# Varying a minibinder against a poplar B3 domain protein

The target is a TF-B3 domain-containing protein from Populus, and the sequence used here may be just one domain of it.

Target sequence: MQIFSKVLTDTDVRFRFSFPTHCLQHLDFAGNNSVDLHVKDSCGELRVIRCRKRNGGYDKPELSTGWLKFVADYGLRVGDKVVVHREDDHNLGSQFRIEAKRSIKLFGEEDWGEVTRAN

Starting minibinder, 70 residues: HSIFSEAEIEAVRQQKYREFLGDAAAIIREFERAGDTSRRGRADLMRNLPVLTQVFHRRMKTFMRDLRAA

Predicted structure:
């Protein structure tokens, strides 16, 4: 089930990913300020990416530890899109799946293609 | 008894491939125009060409399927 898609901003690429607040329902912080998400990427690698709540009054979550490594591994840039899905099958060892897309123009039309691992 | 012969289908495929090569060449020309063989310039080339190629294959697969079904 697709939870969200988001086009990356400069902050998302350089510092931390602003997690959509309306998607918090898919996370269980269990009373803590952060939760480690078990995420499978499009090449099948299992990753741990930490989601944490910001101090300062709003429950505005962000992806921190592990996020920038994913950005670097896939060579993501401003304007790329990430799509996150929730996995319901615990046998896969992950709660979520993430993929990245890039807009490219072909035959005069913009279309989204999948970004593969850069390294 | 088909609308398109195999020769006509192949000619359309070749034309679409030439259009794709034009789009790929534009990416390469921008890399060369910038004169930047640095890590960043090479990374931009390496990221955009695979994406363009993937989109081309996906769209061609659908296009050729529809053409043959006509």
């Amino acid at each position: 089930m697709q939870i969200f898609s988001k086009v990356l901003t400069d902050t998302d690429v350089r510092f931390r990913f602003s997690f959509p607040t309306h998607c918090l329902q898919h996370l269980d912080f269990a009373g803590n300020n952060s939760v480690d998400l078990h995420v499978k990427d499009s090449c099948g690698e299992l990753r741990v990416i930490r989601c944490r709540k910001r101090n300062g009054g709003y429950d505005k979550p962000e992806l921190s530890t592990g996020w920038l490594k994913f950005v670097a591994d896939y060579g993501l840039r401003v304007g790329d899109k990430v799509v996150v899905h929730r996995e319901d099958d615990h046998n896969l060892g992950s709660q979520f799946r993430i993929e990245a897309k890039r807009s490219i123009k072909l035959f005069g039309e913009e279309d989204w293609g999948e970004v593969t691992r850069a390294n | 008894h088909s609308i398109f012969s195999e020769a006509e289908i192949e000619a359309v495929r070749q034309q679409k491939y030439r259009e794709f090569l034009g789009d790929a060449a534009a990416i390469i020309r921008e890399f060369e125009r910038a004169g930047d063989t640095s890590r960043r310039g090479r990374a931009d080339l390496m990221r955009n060409l695979p994406v363009l190629t993937q989109v081309f294959h996906r769209r061609m697969k659908t296009f050729m399927r529809d053409l043959r079904a006509a």

The site lies mostly on target strands between Arg102 and Val115, with Arg77, Phe107 and Thr116 in loops. It offers a hydrophobic patch (Ile104, Leu106, Phe107), acidic side chains (Glu109, Asp111, Glu114) and basic ones (Arg77, Arg102, Lys105). The binder meets it with two helices.

Every structure and outcome here is predicted rather than measured. Each design is made from, and compared with, the best so far, called the incumbent.

1. Is the binder improved by Phe56→Met, which replaces a second-helix ring resting on the target's Leu106 and Phe107? It appears not; predicted binding worsens. The design has no reliable pose, so any reason is an inference, but flexible methionine may cover this patch less well than a flat aromatic ring.

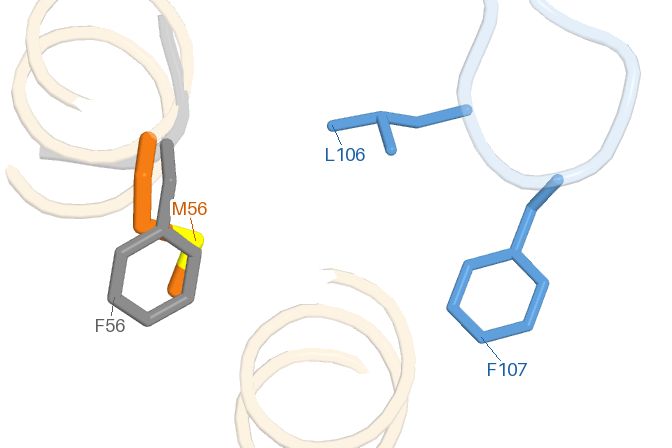
Phe56→Met beside target Leu106 and Phe107, with the old side chain gray, the new one orange and target residues blue. In every panel, a dashed line is a polar contact in that particular model; the text follows the consensus of the predictions, so the two can differ.

2. On the binder's first helix, Asp23 touches target Leu106 and hydrogen-bonds to the backbone of Phe107. Can Asp23→Phe out-bind the incumbent? No, it is predicted to fall short, and its placement is uncertain. Phenylalanine is hydrophobic like these neighbours, but its inability to make that hydrogen bond may matter more.

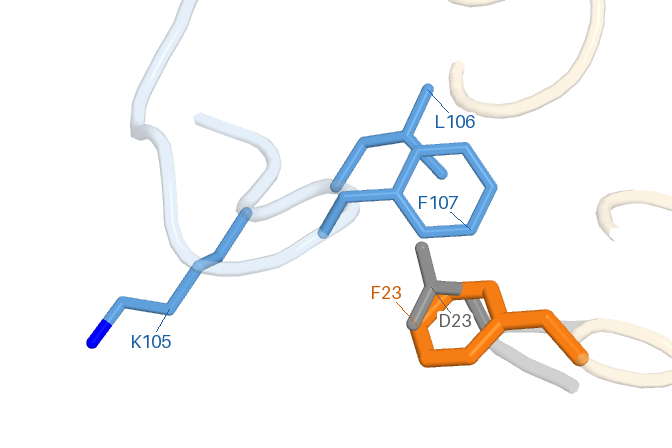
Asp23→Phe with target Lys105, Leu106 and Phe107.

3. Binder Gln54 lies against target Glu114 and hydrogen-bonds to its backbone, while binder Arg59 bonds to the target's Leu106 backbone and forms a salt bridge with Glu109. How does Gln54→Asp + Arg59→His rate? Harmful, the prediction suggests, with no dependable pose. Aspartate may repel Glu114, and histidine probably loses the salt bridge, but their effects cannot be separated.

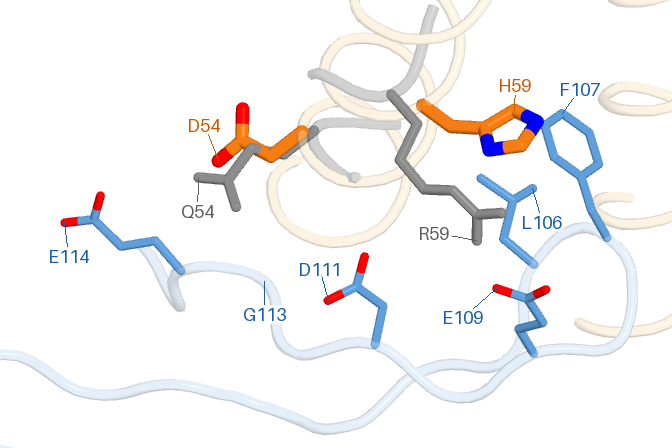
Gln54→Asp + Arg59→His laid onto the incumbent's pose, near target Leu106, Glu109, Asp111 and Glu114.

4. Does Asp23→Asn + Arg59→Ile, replacing the residues that bond to the target backbone at Phe107 and Leu106, strengthen the binder's hold? No, modelled binding gets weaker, and no clear arrangement emerges. Asparagine drops a charge and isoleucine cannot pair with target Glu109; either change could be responsible.

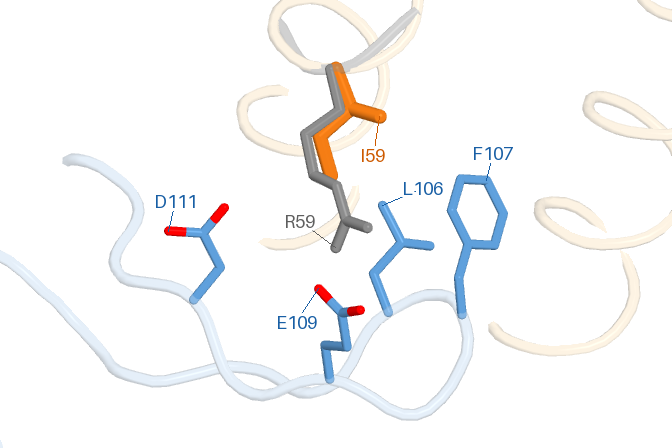
Arg59→Ile laid onto the incumbent's pose, with target Leu106, Phe107, Glu109 and Asp111.

5. Is the binder improved by Asp23→Gly, which removes the side chain meeting target Leu106 and Phe107? It appears not; computed binding worsens and the pose is unresolved. As with phenylalanine, the missing hydrogen bond is a plausible cause, and glycine may also loosen the helix.

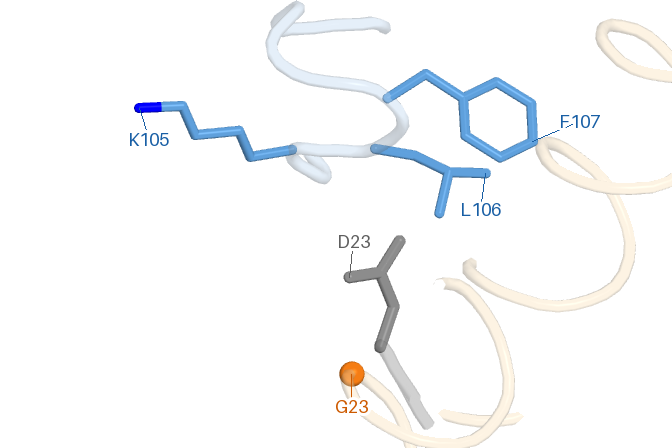
Asp23→Gly beside target Lys105, Leu106 and Phe107.

6. Binder Phe20 only grazes target Leu106 and Phe107, while binder Asp44 forms a salt bridge with target Arg77. Can Phe20→Ile + Asp44→Tyr out-bind the incumbent? No, the prediction is roughly a tie, so the starting design stays. Ile20 makes no lasting contact, and Tyr44 hydrogen-bonds to the target's Lys105 backbone. Binder Arg47 and Arg59 gain bonds to the target backbone at Arg77 and Glu109, but the first helix loses packing against Leu106 and Phe107. Gains and losses may cancel.

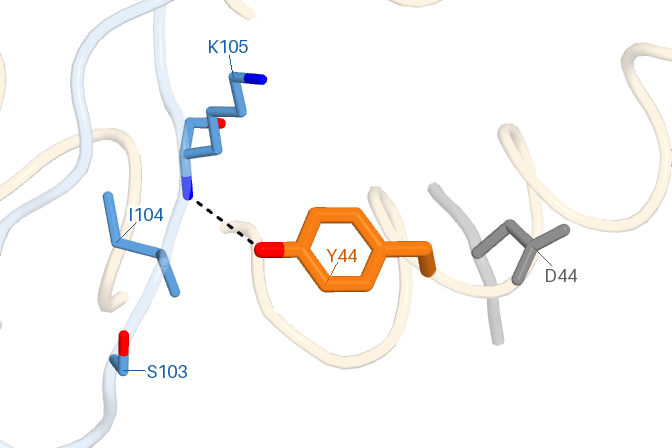
Asp44→Tyr near target Ser103, Ile104 and Lys105, with the old binder laid onto the new pose.

7. Binder Val55 nestles against target Ile104, Leu106 and Asp111. How does Val55→Tyr rate? Most likely harmful to predicted binding, with no trustworthy pose. A space that suits compact valine, in the middle of the interface, is probably too tight for tyrosine.

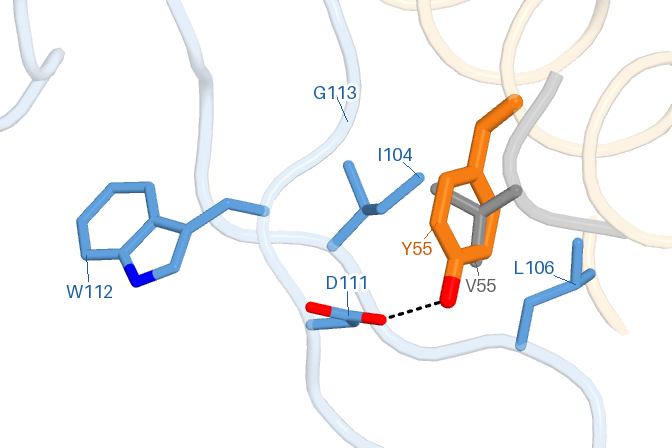
Val55→Tyr among target Ile104, Leu106 and Asp111.

8. Does Glu19→Asn, changing a first-helix residue that leans on target Phe107, strengthen the hold? No, binding is expected to weaken, and the binder cannot be placed with confidence. The shorter asparagine may fail to reach the ring, and it generally favors helices less than glutamate does.

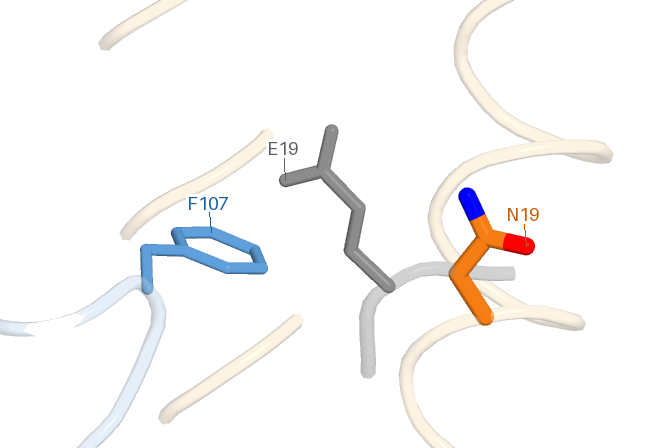
Glu19→Asn laid onto the incumbent's pose beside target Phe107.

9. Binder Arg58 forms a salt bridge with target Asp111 and hydrogen-bonds to the backbone of Trp112. Is the binder improved by Arg58→Leu? It appears not; predicted binding worsens, leaving no settled pose. Leucine suits a helix but can supply neither polar interaction, which probably explains the loss.

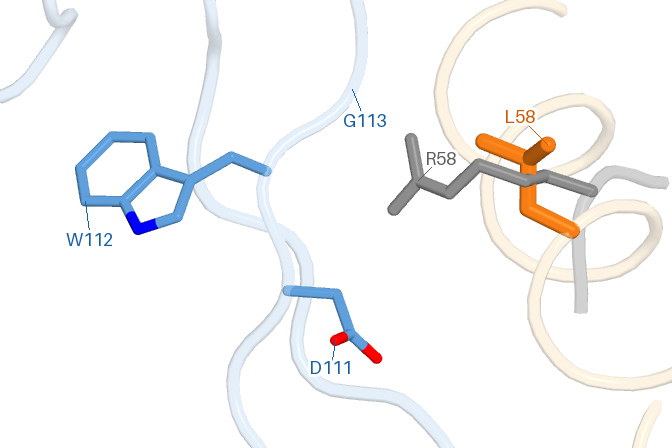
Arg58→Leu with target Asp111, Trp112 and Gly113.

10. Can Glu19→Ser + Gln54→Arg, altering the binder's contacts with target Phe107 and Glu114 respectively, out-bind the incumbent? No, it falls short in the prediction, and its position is uncertain. Serine may be too small to cover Phe107, or arginine may disturb the backbone bond despite complementing Glu114's charge.

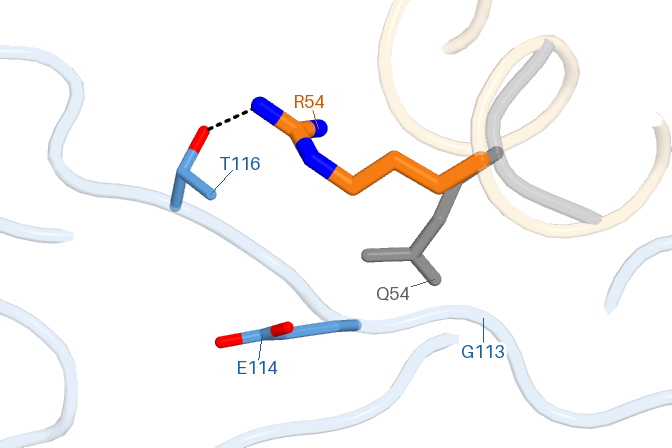
Gln54→Arg near target Gly113, Glu114 and Thr116.

11. How does Arg58→Tyr rate, at the binder position that engages target Asp111 and Trp112? Harmful, according to the modelling, which finds no convincing pose. Tyrosine can donate a hydrogen bond but, like leucine, lacks a positive charge. Together they suggest that arginine's charge and reach matter here.

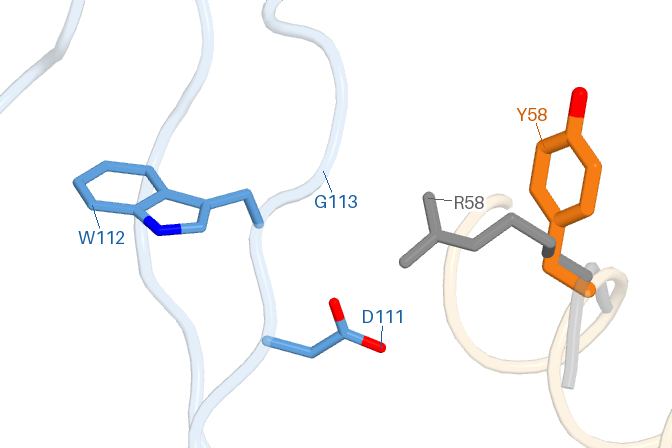
Arg58→Tyr laid onto the incumbent's pose, with target Asp111, Trp112 and Gly113.

12. Does Gln54→His, changing only the residue bonded to the target's Glu114 backbone, strengthen the hold? No, computed binding gets weaker, without a reliable pose. Histidine's ring may be unable to position a hydrogen-bonding group where glutamine's flexible side chain does.

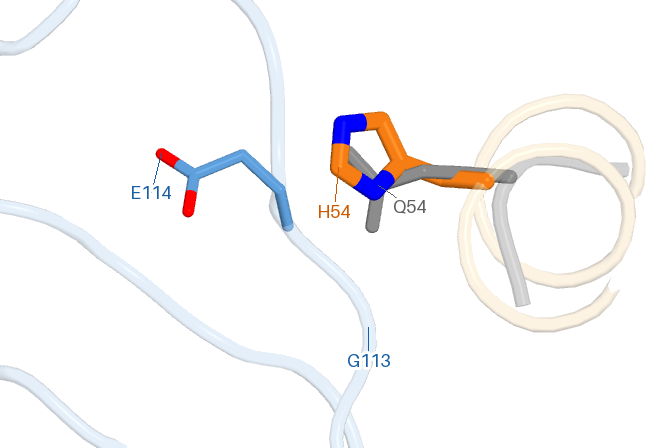
Gln54→His beside target Gly113 and Glu114.

13. Is the binder improved by Phe56→Tyr, which adds a hydroxyl to the ring lying on target Leu106 and Phe107? It appears so, by a large predicted margin, and this design becomes the incumbent. Tyr56 rests against Phe107 and shows no hydrogen bond to the target, so its contacts do not explain the size of the gain. Unlike methionine, it does preserve the aromatic ring.

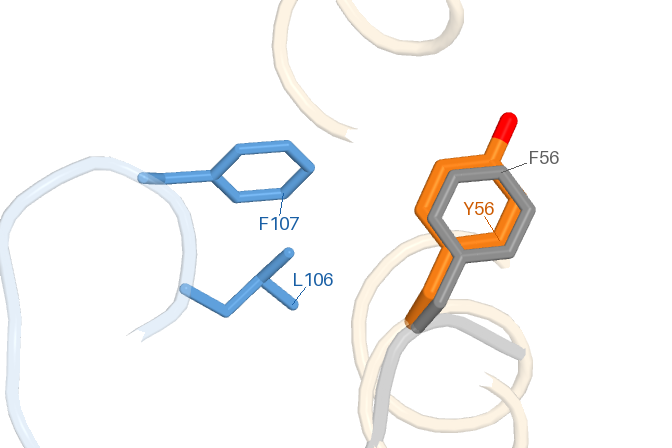
Phe56→Tyr with target Leu106 and Phe107.

14. In the new incumbent, binder Asn48 hydrogen-bonds to target Arg77 and Arg102. Can Asn48→Val out-bind it? No, it is predicted to fall far short, with no dependable placement. Valine's side chain cannot accept hydrogen bonds and probably leaves these arginines facing an unsuitable hydrophobic surface.

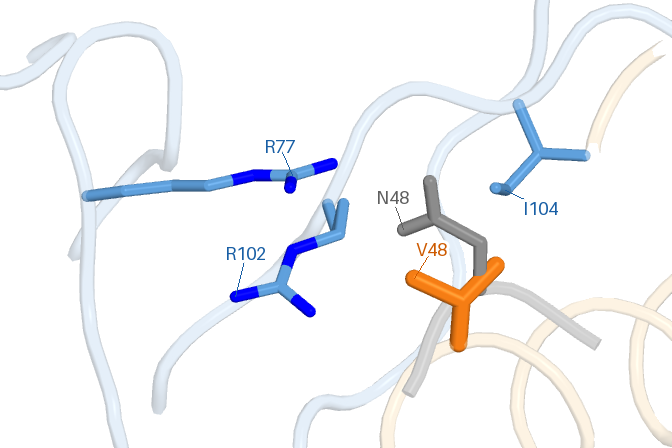
Asn48→Val near target Arg77, Arg102 and Ile104.

15. Binder Leu52 sits on target Ile104 and Leu106, while binder Arg59 bonds to the Leu106 backbone and now pairs with target Glu109 and Asp111. How does Leu52→Ile + Arg59→Leu rate? Very harmful to predicted binding, and the pose is unresolved. Lost salt bridges are a plausible cause, though isoleucine's different branching could also spoil the fit.

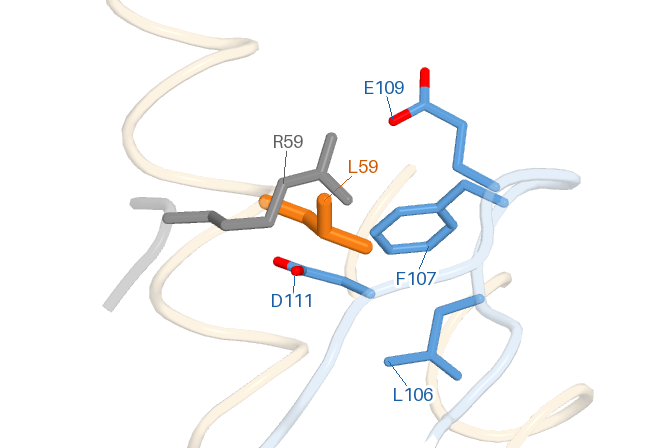
Arg59→Leu with target Leu106, Phe107, Glu109 and Asp111.

16. Does Asp44→His, replacing the salt-bridge partner of target Arg77, strengthen the hold? No, modelled binding gets much weaker, and no clear pose emerges. Losing the negative charge may be the reason. Tyrosine is tolerated here in design 6, but it comes with another change and makes a backbone bond that may compensate.

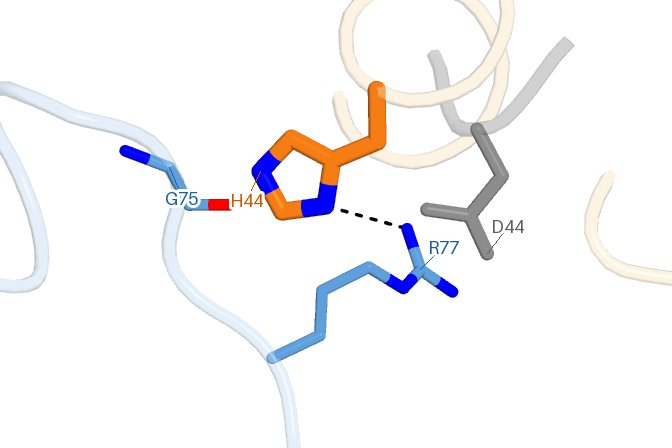
Asp44→His beside target Gly75 and Arg77.

17. Is the binder improved by Leu52→Asp, at the position covering target Ile104 and Leu106? It appears not; predicted binding worsens greatly, with no credible placement. Aspartate probably both removes hydrophobic packing and forces a charge against side chains that cannot replace the water around it.

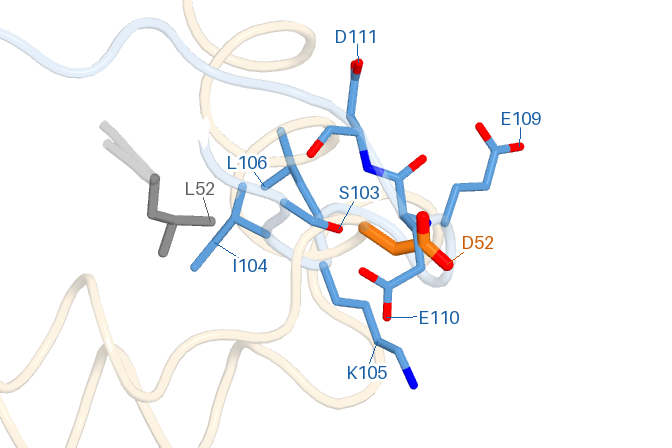
Leu52→Asp laid onto the incumbent's pose, with target residues including Ile104, Leu106 and Asp111.

18. Binder Arg47 hydrogen-bonds to the target backbone at Tyr74 and Thr116 and touches Ala118, but sits near the target's similarly charged Arg102. Binder Phe63 has no consistent contact. Can Arg47→Glu + Phe63→Ile out-bind the incumbent? Yes, it is predicted to, and both changes carry forward. Glu47 forms a salt bridge with target Arg77, and Ile63 brushes target Phe107. Binder Arg59 also settles against Phe107, while binder Asn48 loses its bond to Arg102. Relief of charge repulsion may help, but neither change is tested alone.

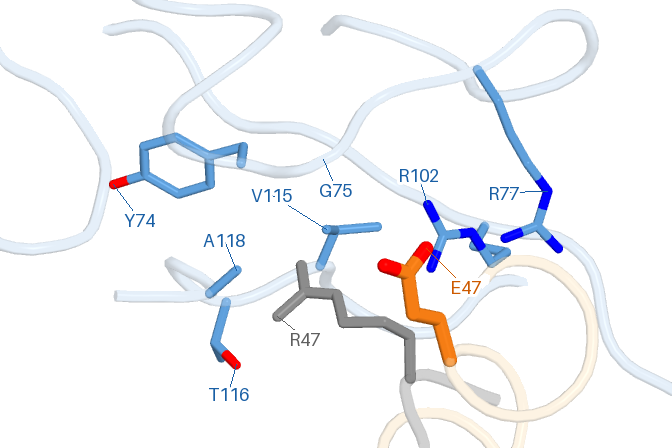
Arg47→Glu with target residues including Tyr74, Arg77, Arg102 and Thr116.

19. Does Pro50→Arg, at a second-helix position with no stable target contact, strengthen the hold? Yes, it strengthens predicted binding and is kept. Arg50 hydrogen-bonds to the target's Glu114 backbone and to Thr116, which it also lies against. Binder Glu47 trades its Arg77 salt bridge for bonds to Thr116, binder Asp44 gains a salt bridge with target Arg102, and binder Val51 loses touch with that arginine. The new bonds probably help, and removing proline may also steady the helix.

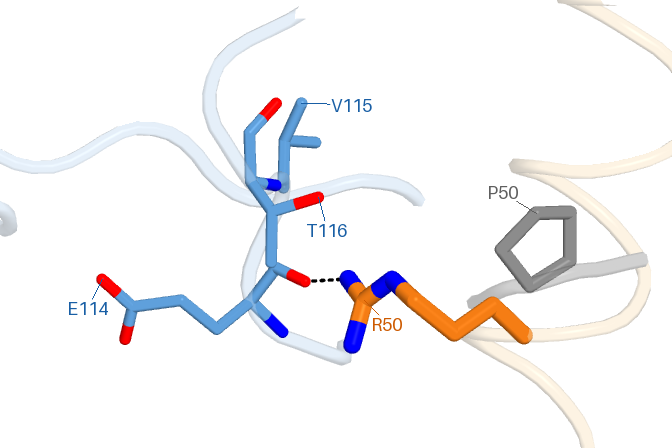
Pro50→Arg beside target Glu114, Val115 and Thr116.

The best design overall carries Arg47→Glu + Pro50→Arg + Phe56→Tyr + Phe63→Ile. It is predicted to bind far better than the start, with a confidently modelled interface.

Final sequence: HSIFSEAEIEAVRQQKYREFLGDAAAIIREFERAGDTSRRGRADLMENLRVLTQVYHRRMKTIMRDLRAA

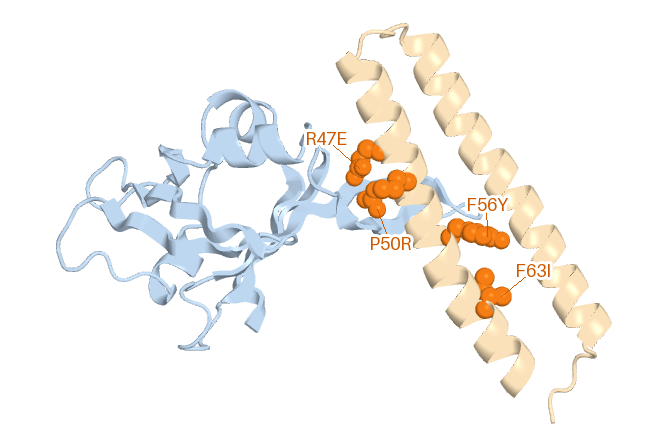
The whole final complex, with the target pale blue, the binder pale orange and side chains that differ from the start as orange spheres.

What does this target want from a binder? At the centre, the predictions favor closely fitted hydrophobic side chains over target Ile104 and Leu106, supplied by binder Val51, Leu52 and Val55. At binder position 56, beside target Phe107, they strongly prefer tyrosine to phenylalanine, with methionine behind both. Binder Glu19 and Asp23 engage the same patch from the first helix, and Met60 and Ile63 also touch Phe107 in the final complex.

Around that centre, the predictions favor complementary charges and hydrogen bonds to the target backbone. Binder Arg58 and Arg59 meet the acidic Asp111 and Glu109, while binder Asp44 and Asn48 face the basic Arg77 and Arg102. Binder Glu47, Arg50 and Gln54 bond along the target's Glu114 to Thr116 stretch.

The changes to avoid, on these predictions, are a bulky ring at binder position 55, an acid at 52, valine at 48, histidine at 44 or 54, asparagine at 19, and loss of Asp23 or Arg58. Keeping Arg59 also looks prudent, although it is only ever replaced alongside another change.